# A nanobody against a Burkholderiales cupin-domain protein

The target is an (S)-ureidoglycine aminohydrolase cupin domain-containing protein from Burkholderiales.

Target sequence: MSIQIVHSSSTTNDLTNKGMVPVPLSEPACQIAALEVKVRERLDCKTGIWECSPGRFERQSASGEVMHILCGSGEFAARDGTVYAFKSGDTLFFPPDTYGTWTIQETLRKVYVLI

Starting nanobody, numbered sequentially: QVQLQESGGGLVQAGDSLRLSCTTSGSNFSAYIMGWFRQAPGEEREFGASILTDGRTFYADSVKGRFTISRDNAKNTVYLQMNSLKAEDTAVYYCAAFDEDDDRYYGYEFYWGQGTQVTVSS

This is the structural model for those sequences.
């Protein structure tokens, strides 16, 4: 039995390039890198480190999500018009079915857990 | 789980139109965001157009105004109408599917078709 550790999460180079966001709203399209962490006995639980270059994209997610911003900055514009700004050190708690537009201002890296 | 098959590619002259089709099989088509991407020789695959489950559409600047994406959920088919084709549009065109309920957004594994070649001669 072992604990899984991502050392130096904010600066590690172990992320894998994943290409562009699925629904880009700006050019050049935001580019994604990620490191998925598979938790033993909870392989159904999606967790990891995610990084995104500046730009805008649309996101639709049925799952709730906890996100901790390791570096960078951005905003989330919900469909009701509310805009949530966030930056390094912030923790975001998204309920299920959160729809809206992401704007990444400075290359953003986060820890995420889908709940 | 979805399998994608593109059709409609071919050789045309600059200024011509083509319509690409992508037929899906497997799971619930209406739950997928659908897209068209393209890859010219020696280049990385680039975004062309997408259509969301609610019907909203988005386009790369290079094709905006000339290309139109649409979907027919009864036929499990997404289309790309390409008008005023240019030599720069020469590429392999790939259909892609993305399930909004799937966390593939973080894994970025779209379901991809095999591609259809579009060649525009001047």

All structures and binding effects here are model predictions, and experiments might show something different.

## Trial 1: S50->W

Binder S50, in CDR2, only grazes target V23. With S50->W applied, predicted binding is much reduced. No reliable pose emerges, probably because an indole needs more room than this spot offers.

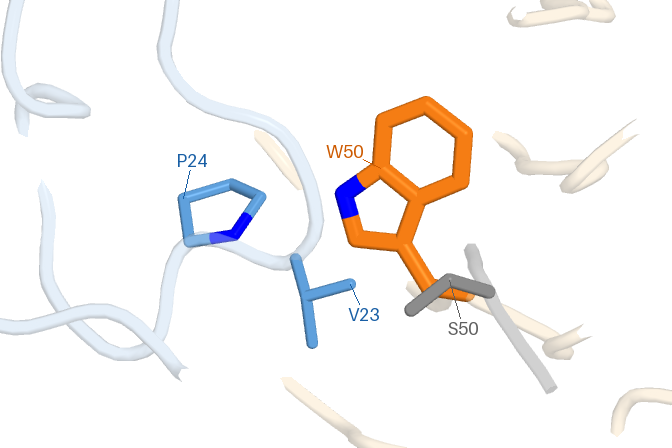
S50->W near target V23 and P24, with the old side chain gray, the new one orange and target residues blue. Throughout, dashed lines are the polar contacts of just the one model drawn; a bond that most other predictions lack is treated as absent in the text.

## Trial 2: F98->L/Y105->F/Y106->E/F110->P

In CDR3, F98, Y105 and F110 rest on target P22, while Y106 lies against target W50 and hydrogen-bonds to its R59, E65 and K110. Set against the starting design, the variant's computed binding is far inferior. It has no credible pose; stripping out so much aromatic surface may be responsible.

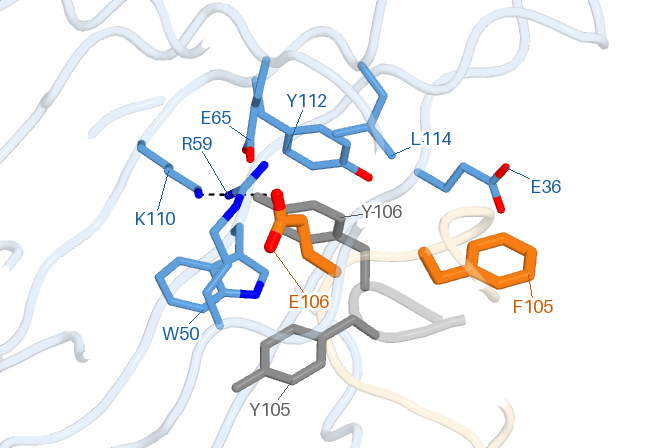
Y106->E and Y105->F with target W50, R59, E65 and K110.

## Trial 3: R56->Y/Y108->F

Binder R56 forms a salt bridge with target E58 but sits against the like-charged target R79. Binder Y108 contacts target P22, I32 and W50. With both swaps in place, the nanobody is expected to bind better, and becomes the current lead.

Y56 still lies on R79, F108 has no lasting contact, and binder I33 now meets target Q60. Relief of charge repulsion may outweigh the lost salt bridge, though neither swap is tested alone.

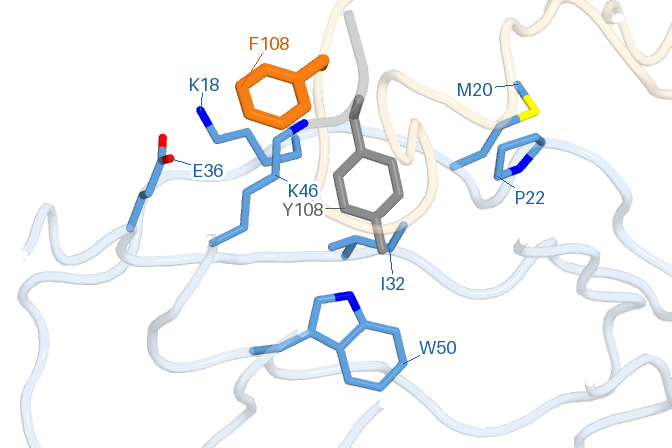
Y108->F with target P22, I32 and W50.

## Trial 4: T53->S/F110->W

Binder T53 packs against target Q60 and hydrogen-bonds to it through both backbone and side chain; F110 covers target P22. With these swaps applied, modelled binding drops sharply. The pose is uncertain, and either the missing methyl or the larger ring could be the cause.

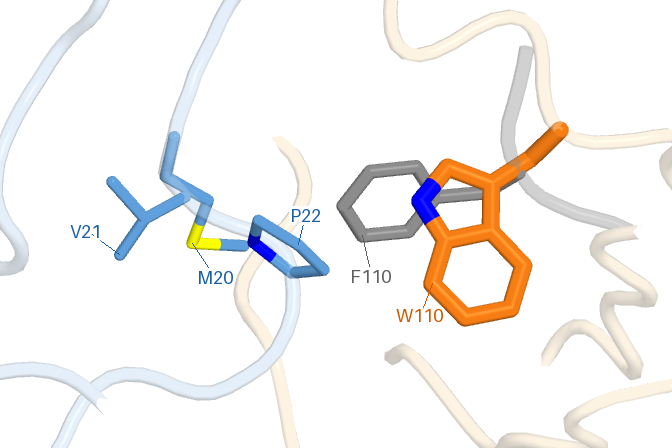
F110->W with target M20, V21 and P22.

## Trial 5: I33->H

Binder I33, in CDR1, leans on target Q60. Compared with the current lead, the I33->H variant is predicted to bind far more weakly. No dependable pose forms, suggesting that a flat, polar ring substitutes poorly for a branched aliphatic chain here.

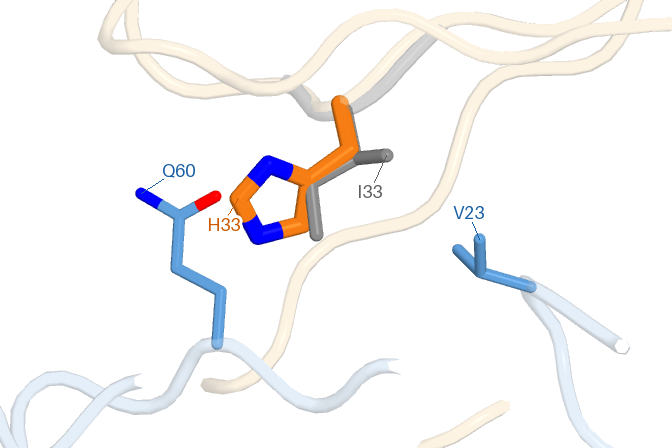
I33->H overlaid on the earlier pose, with target V23 and Q60.

## Trial 6: D54->W/E100->Y/Y105->W/Y106->N

Binder D54 pairs with target R79, E100 touches target Q60, and Y105 and Y106 sit around target R59. With these swaps in place, the model expects much poorer binding.

W54 trades the salt bridge for contact with target Y99, and Y100 stays on Q60. W105 takes over part of Y106's site, leaving N106 only glancing contacts. Binder T53 also loses its backbone bond to Q60, so lost polar interactions are a likely cost.

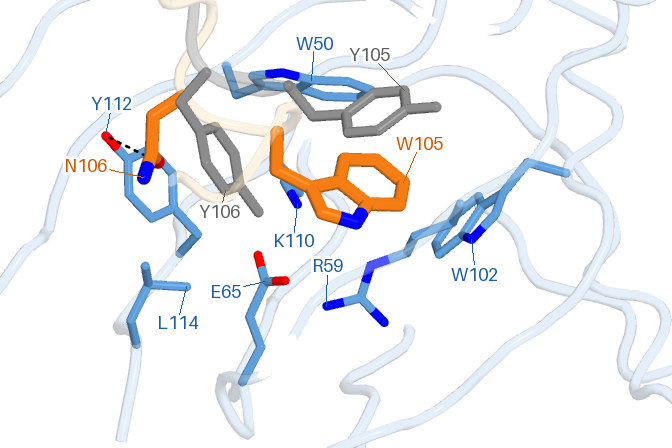
Y106->N and Y105->W with target W50, R59, E65 and K110.

## Trial 7: F58->W/E100->R/Y105->N/Y106->Q

Binder F58 lies across target V23, L25 and E58, E100 meets target Q60, and both tyrosines contact target R59. With this set applied, predicted binding falls steeply. There is no trustworthy pose, and the swaps' effects cannot be separated.

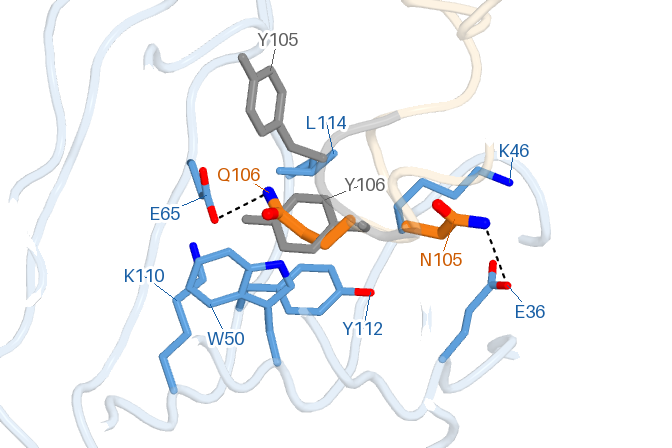
Y106->Q and Y105->N with target W50, E65, K110 and Y112.

## Trial 8: S50->R/F58->W/D103->Y/Y106->H

Binder S50 and F58 share target V23, while D103 and Y106 both reach target L114. Against the current lead, the variant's computed binding is far worse. It finds no convincing pose, perhaps because the larger residues at 50 and 58 crowd V23.

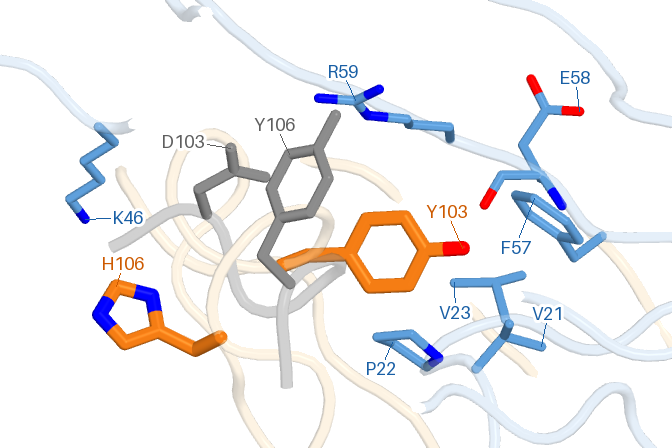
Y106->H and D103->Y overlaid on the earlier pose, with target P22, K46, F57 and R59.

## Trial 9: S50->K/T53->S/Y105->F/F108->H

Binder S50, T53 and Y105 contact target V23, Q60 and P22 respectively; F108 has no stable partner. With these swaps in place, the nanobody is expected to bind much less well. The pose is unresolved. Bulk at 50 is again a suspect, as is the recurring T53->S.

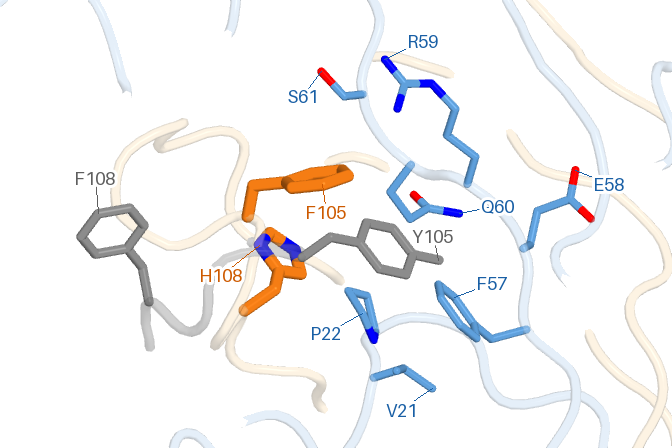
Y105->F and F108->H with target P22, F57, E58 and R59.

## Trial 10: F58->M

Binder F58 spans target V23, L25 and E58. With F58->M alone, modelled binding is greatly reduced. No firm pose remains, so hydrophobicity seems insufficient: the patch probably wants the flat, rigid phenyl ring.

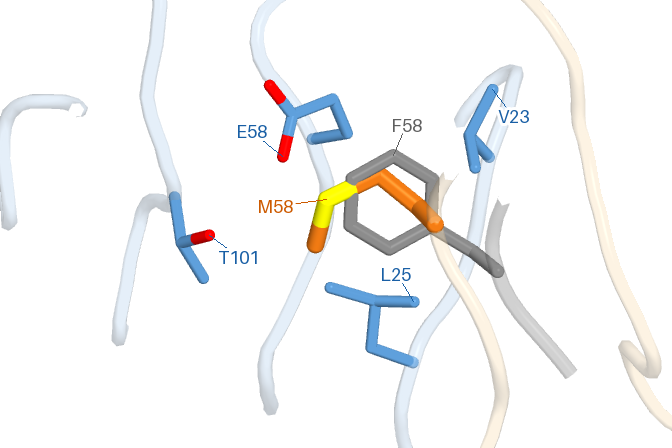
F58->M with target V23, L25 and E58.

## Trial 11: E100->H

Binder E100, in CDR3, rests against target Q60. Set against the current lead, the E100->H variant shows superior predicted binding and takes its place. H100 keeps Q60 and adds target A62. The ring may offer a better packing surface while sparing a carboxylate the cost of shedding water.

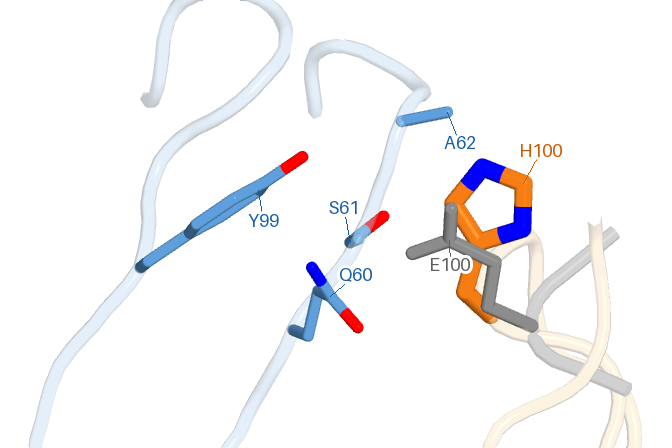
E100->H with target Q60, S61 and A62.

## Trial 12: Y105->K/Y106->R/G107->A/F110->M

Binder Y105 and Y106 make extensive packing contacts and hydrogen bonds around target W50, R59 and E65. G107 brushes target K18, and F110 sits on target P22. With these swaps in place, the nanobody is predicted to bind far better, and becomes the current lead.

The pose shifts. K105 and A107 only skim the target and R106 has no persistent contact, but M110 covers target M20 as well as P22. Binder H100 leaves Q60 and A62 to hydrogen-bond with E65 and lie on target L114, both former partners of Y106 in the starting design. Binder F37 gains target P24. The benefit probably comes from reseating the loop, though no single swap can be credited. The tyrosines, for all their contacts, prove replaceable.

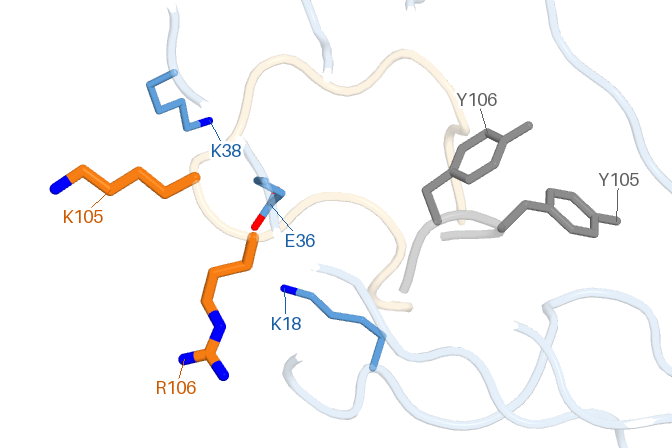
Y105->K and Y106->R with target K18, E36 and K38, the old binder overlaid on the new pose.

## Trial 13: F98->Y

Binder F98 lies on target P22. With F98->Y applied, predicted binding is essentially maintained, and the lead keeps F98. Y98 holds the same contact, while a backbone bond to target K46 passes from binder D101 to H100. The hydroxyl apparently adds little.

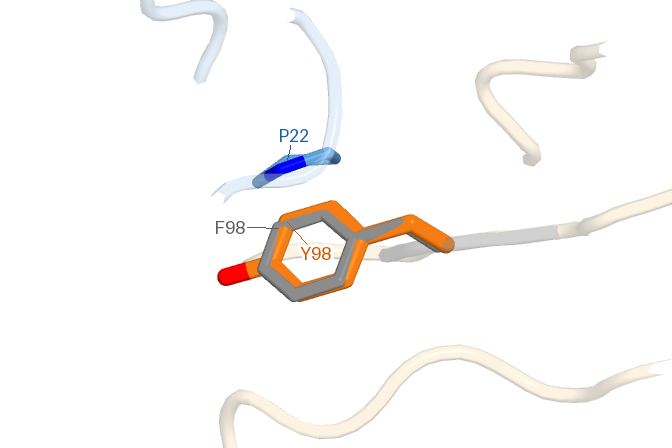
F98->Y with target P22.

## Trial 14: F58->L/M110->A

Binder F58 covers target V23, L25 and E58, and M110 covers target M20 and P22. Beside the current lead, the variant's computed binding is far inferior.

L58 retains only E58, and A110 loses its hold. The pose moves: binder F47 takes up V23 and L25, but T53 loses its backbone bond to target Q60. Both smaller side chains probably leave hydrophobic surface poorly filled.

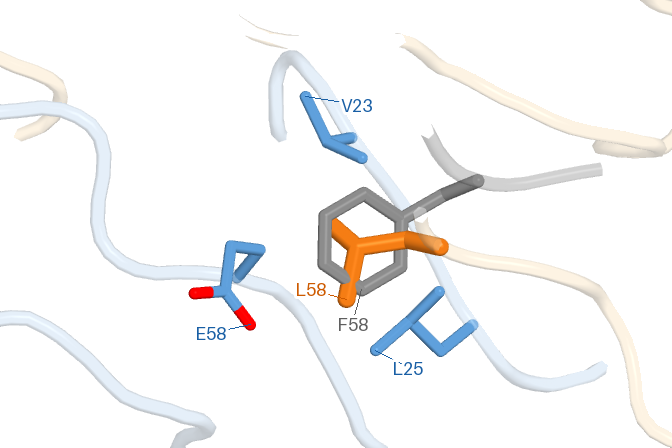
F58->L with target V23, L25 and E58.

## Trial 15: F58->W/D101->Q

Binder F58 sits on target V23 and L25. D101 hydrogen-bonds to target S61 and S63, to the backbone of A62 and S63, and through its own backbone to target K46. With both swaps in place, the model expects much weaker binding. No reliable pose appears; the indole may be too big, or glutamine too long for that network.

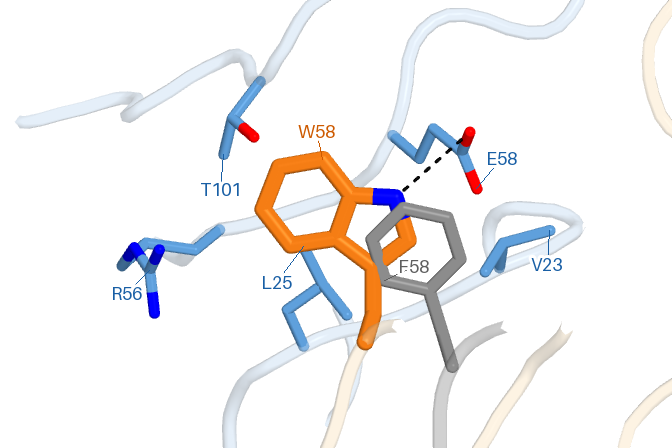
F58->W with target V23, L25 and E58.

## Trial 16: D54->N/F98->Y/D103->N/F108->Y

Binder D54 pairs with target R79, F98 lies on target P22, and D103 grazes target K46. F108 now nestles among target K18, A34, W50 and Y112. With these swaps applied, modelled binding is much reduced.

N54 loses the salt bridge, whereas Y98 adds target Q60, N103 settles on K46 and Y108 keeps the same neighbours. Since F98->Y alone is neutral, the lost charge pair is a likely cause, although N103 or Y108 could contribute.

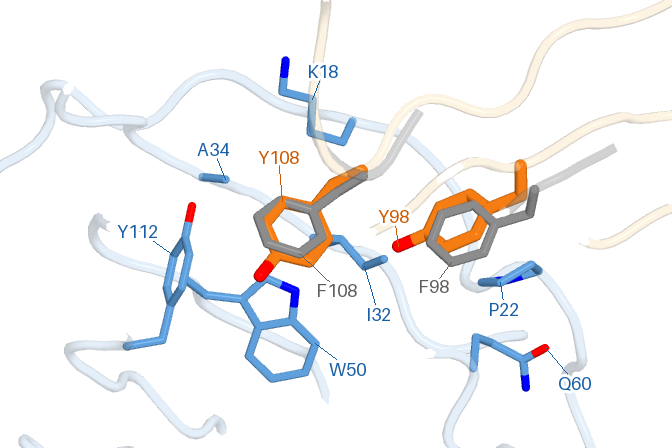
F108->Y and F98->Y with target K18, P22, W50 and Y112.

## Trial 17: K105->R

Binder K105 just reaches target E36. The K105->R variant's predicted binding is about level with the current lead's, so K105 stays. R105 is equally peripheral, which likely explains the tolerance, though binder L52 slips off target Q60.

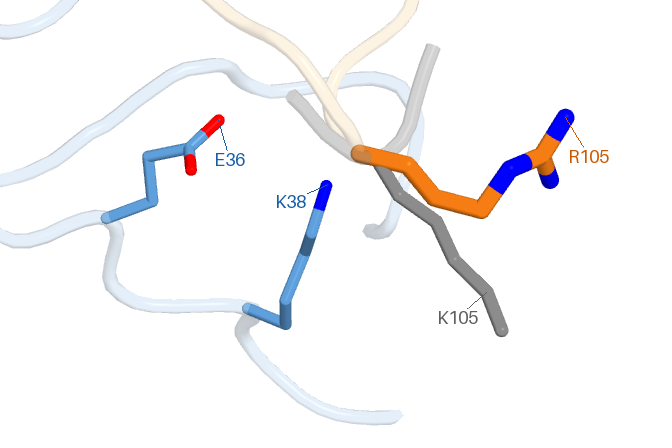
K105->R with target E36 and K38.

## Trial 18: F58->P/F98->T

Binder F58 spans target V23, L25 and E58, and F98 rests on target P22. With both rings replaced, the nanobody is expected to bind far worse. P58 keeps only V23, T98 still touches P22, and binder H100 loses target E65 and L114. Reduced packing and a displaced CDR3 plausibly combine.

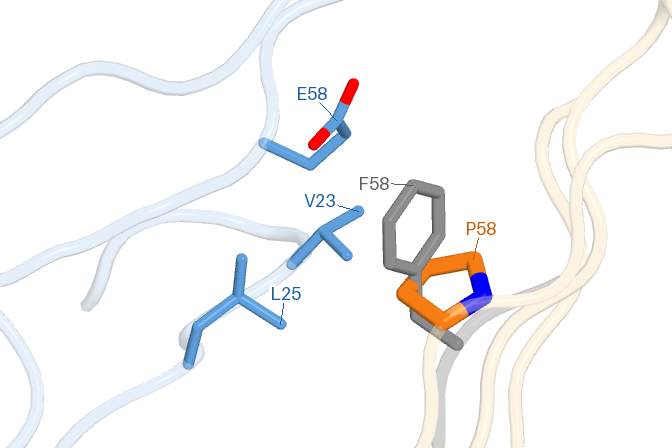
F58->P with target V23, L25 and E58.

## Trial 19: Y56->N/D101->E

Binder Y56 lies against target R79, and D101 grips the target's S61–S63 segment. With these swaps applied, computed binding declines steeply. N56 and E101 make only fleeting contacts, and binder T53 loses its bonds to target Q60. Glutamate keeps the charge, so aspartate's shorter reach may matter, though losing the tyrosine could also contribute.

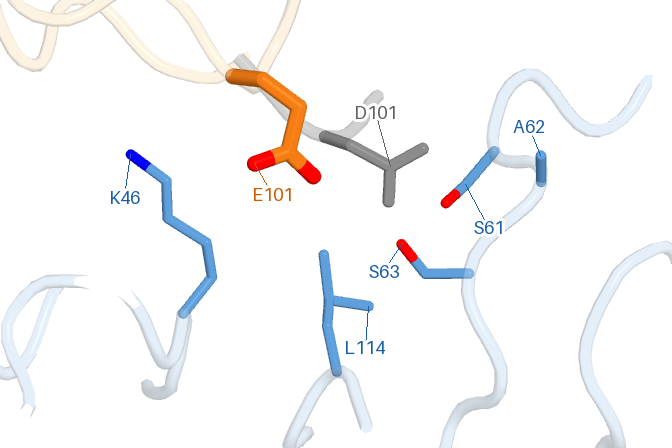
D101->E with target K46, S61, A62 and S63.

## What this target wants from a binder

The best design is that of trial 12, carrying R56->Y/E100->H/Y105->K/Y106->R/G107->A/Y108->F/F110->M. It has a confidently modelled interface and is predicted to bind far better than the start.

Final sequence: QVQLQESGGGLVQAGDSLRLSCTTSGSNFSAYIMGWFRQAPGEEREFGASILTDGYTFYADSVKGRFTISRDNAKNTVYLQMNSLKAEDTAVYYCAAFDHDDDRKRAFEMYWGQGTQVTVSS

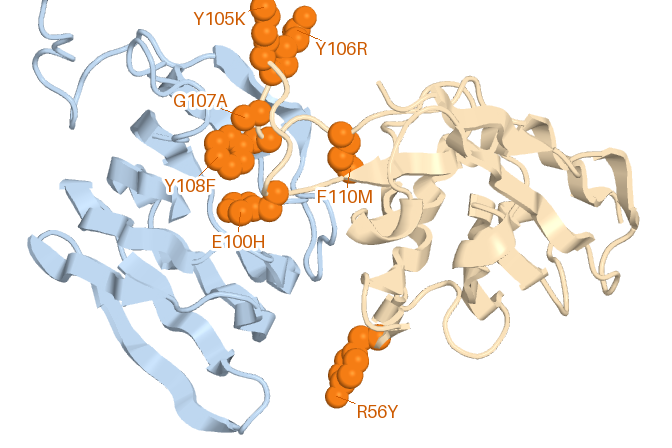
The final complex, with the target pale blue, the binder pale orange and changed side chains as orange spheres.

The predictions favor hydrophobic cover along target M20–L25, supplied by binder F37, F47, F58, M110 and an aromatic at 98. Every variant replacing F58 fares far worse. Binder F108 fills a neighbouring site at target W50 and Y112.

They also favor closely fitted polar partners: binder T53 at target Q60, H100 at target E65, D101 at target S61–S63, and E109 paired with target K18. Target R79 appears to suit an acid at binder 54 and a neutral aromatic at 56. Binder 105 accepts lysine or arginine.

The predictions argue against bulk at binder 50 and histidine at 33 and, less certainly because the swaps come in groups, against trimming T53 or M110, neutralizing D54 or lengthening D101.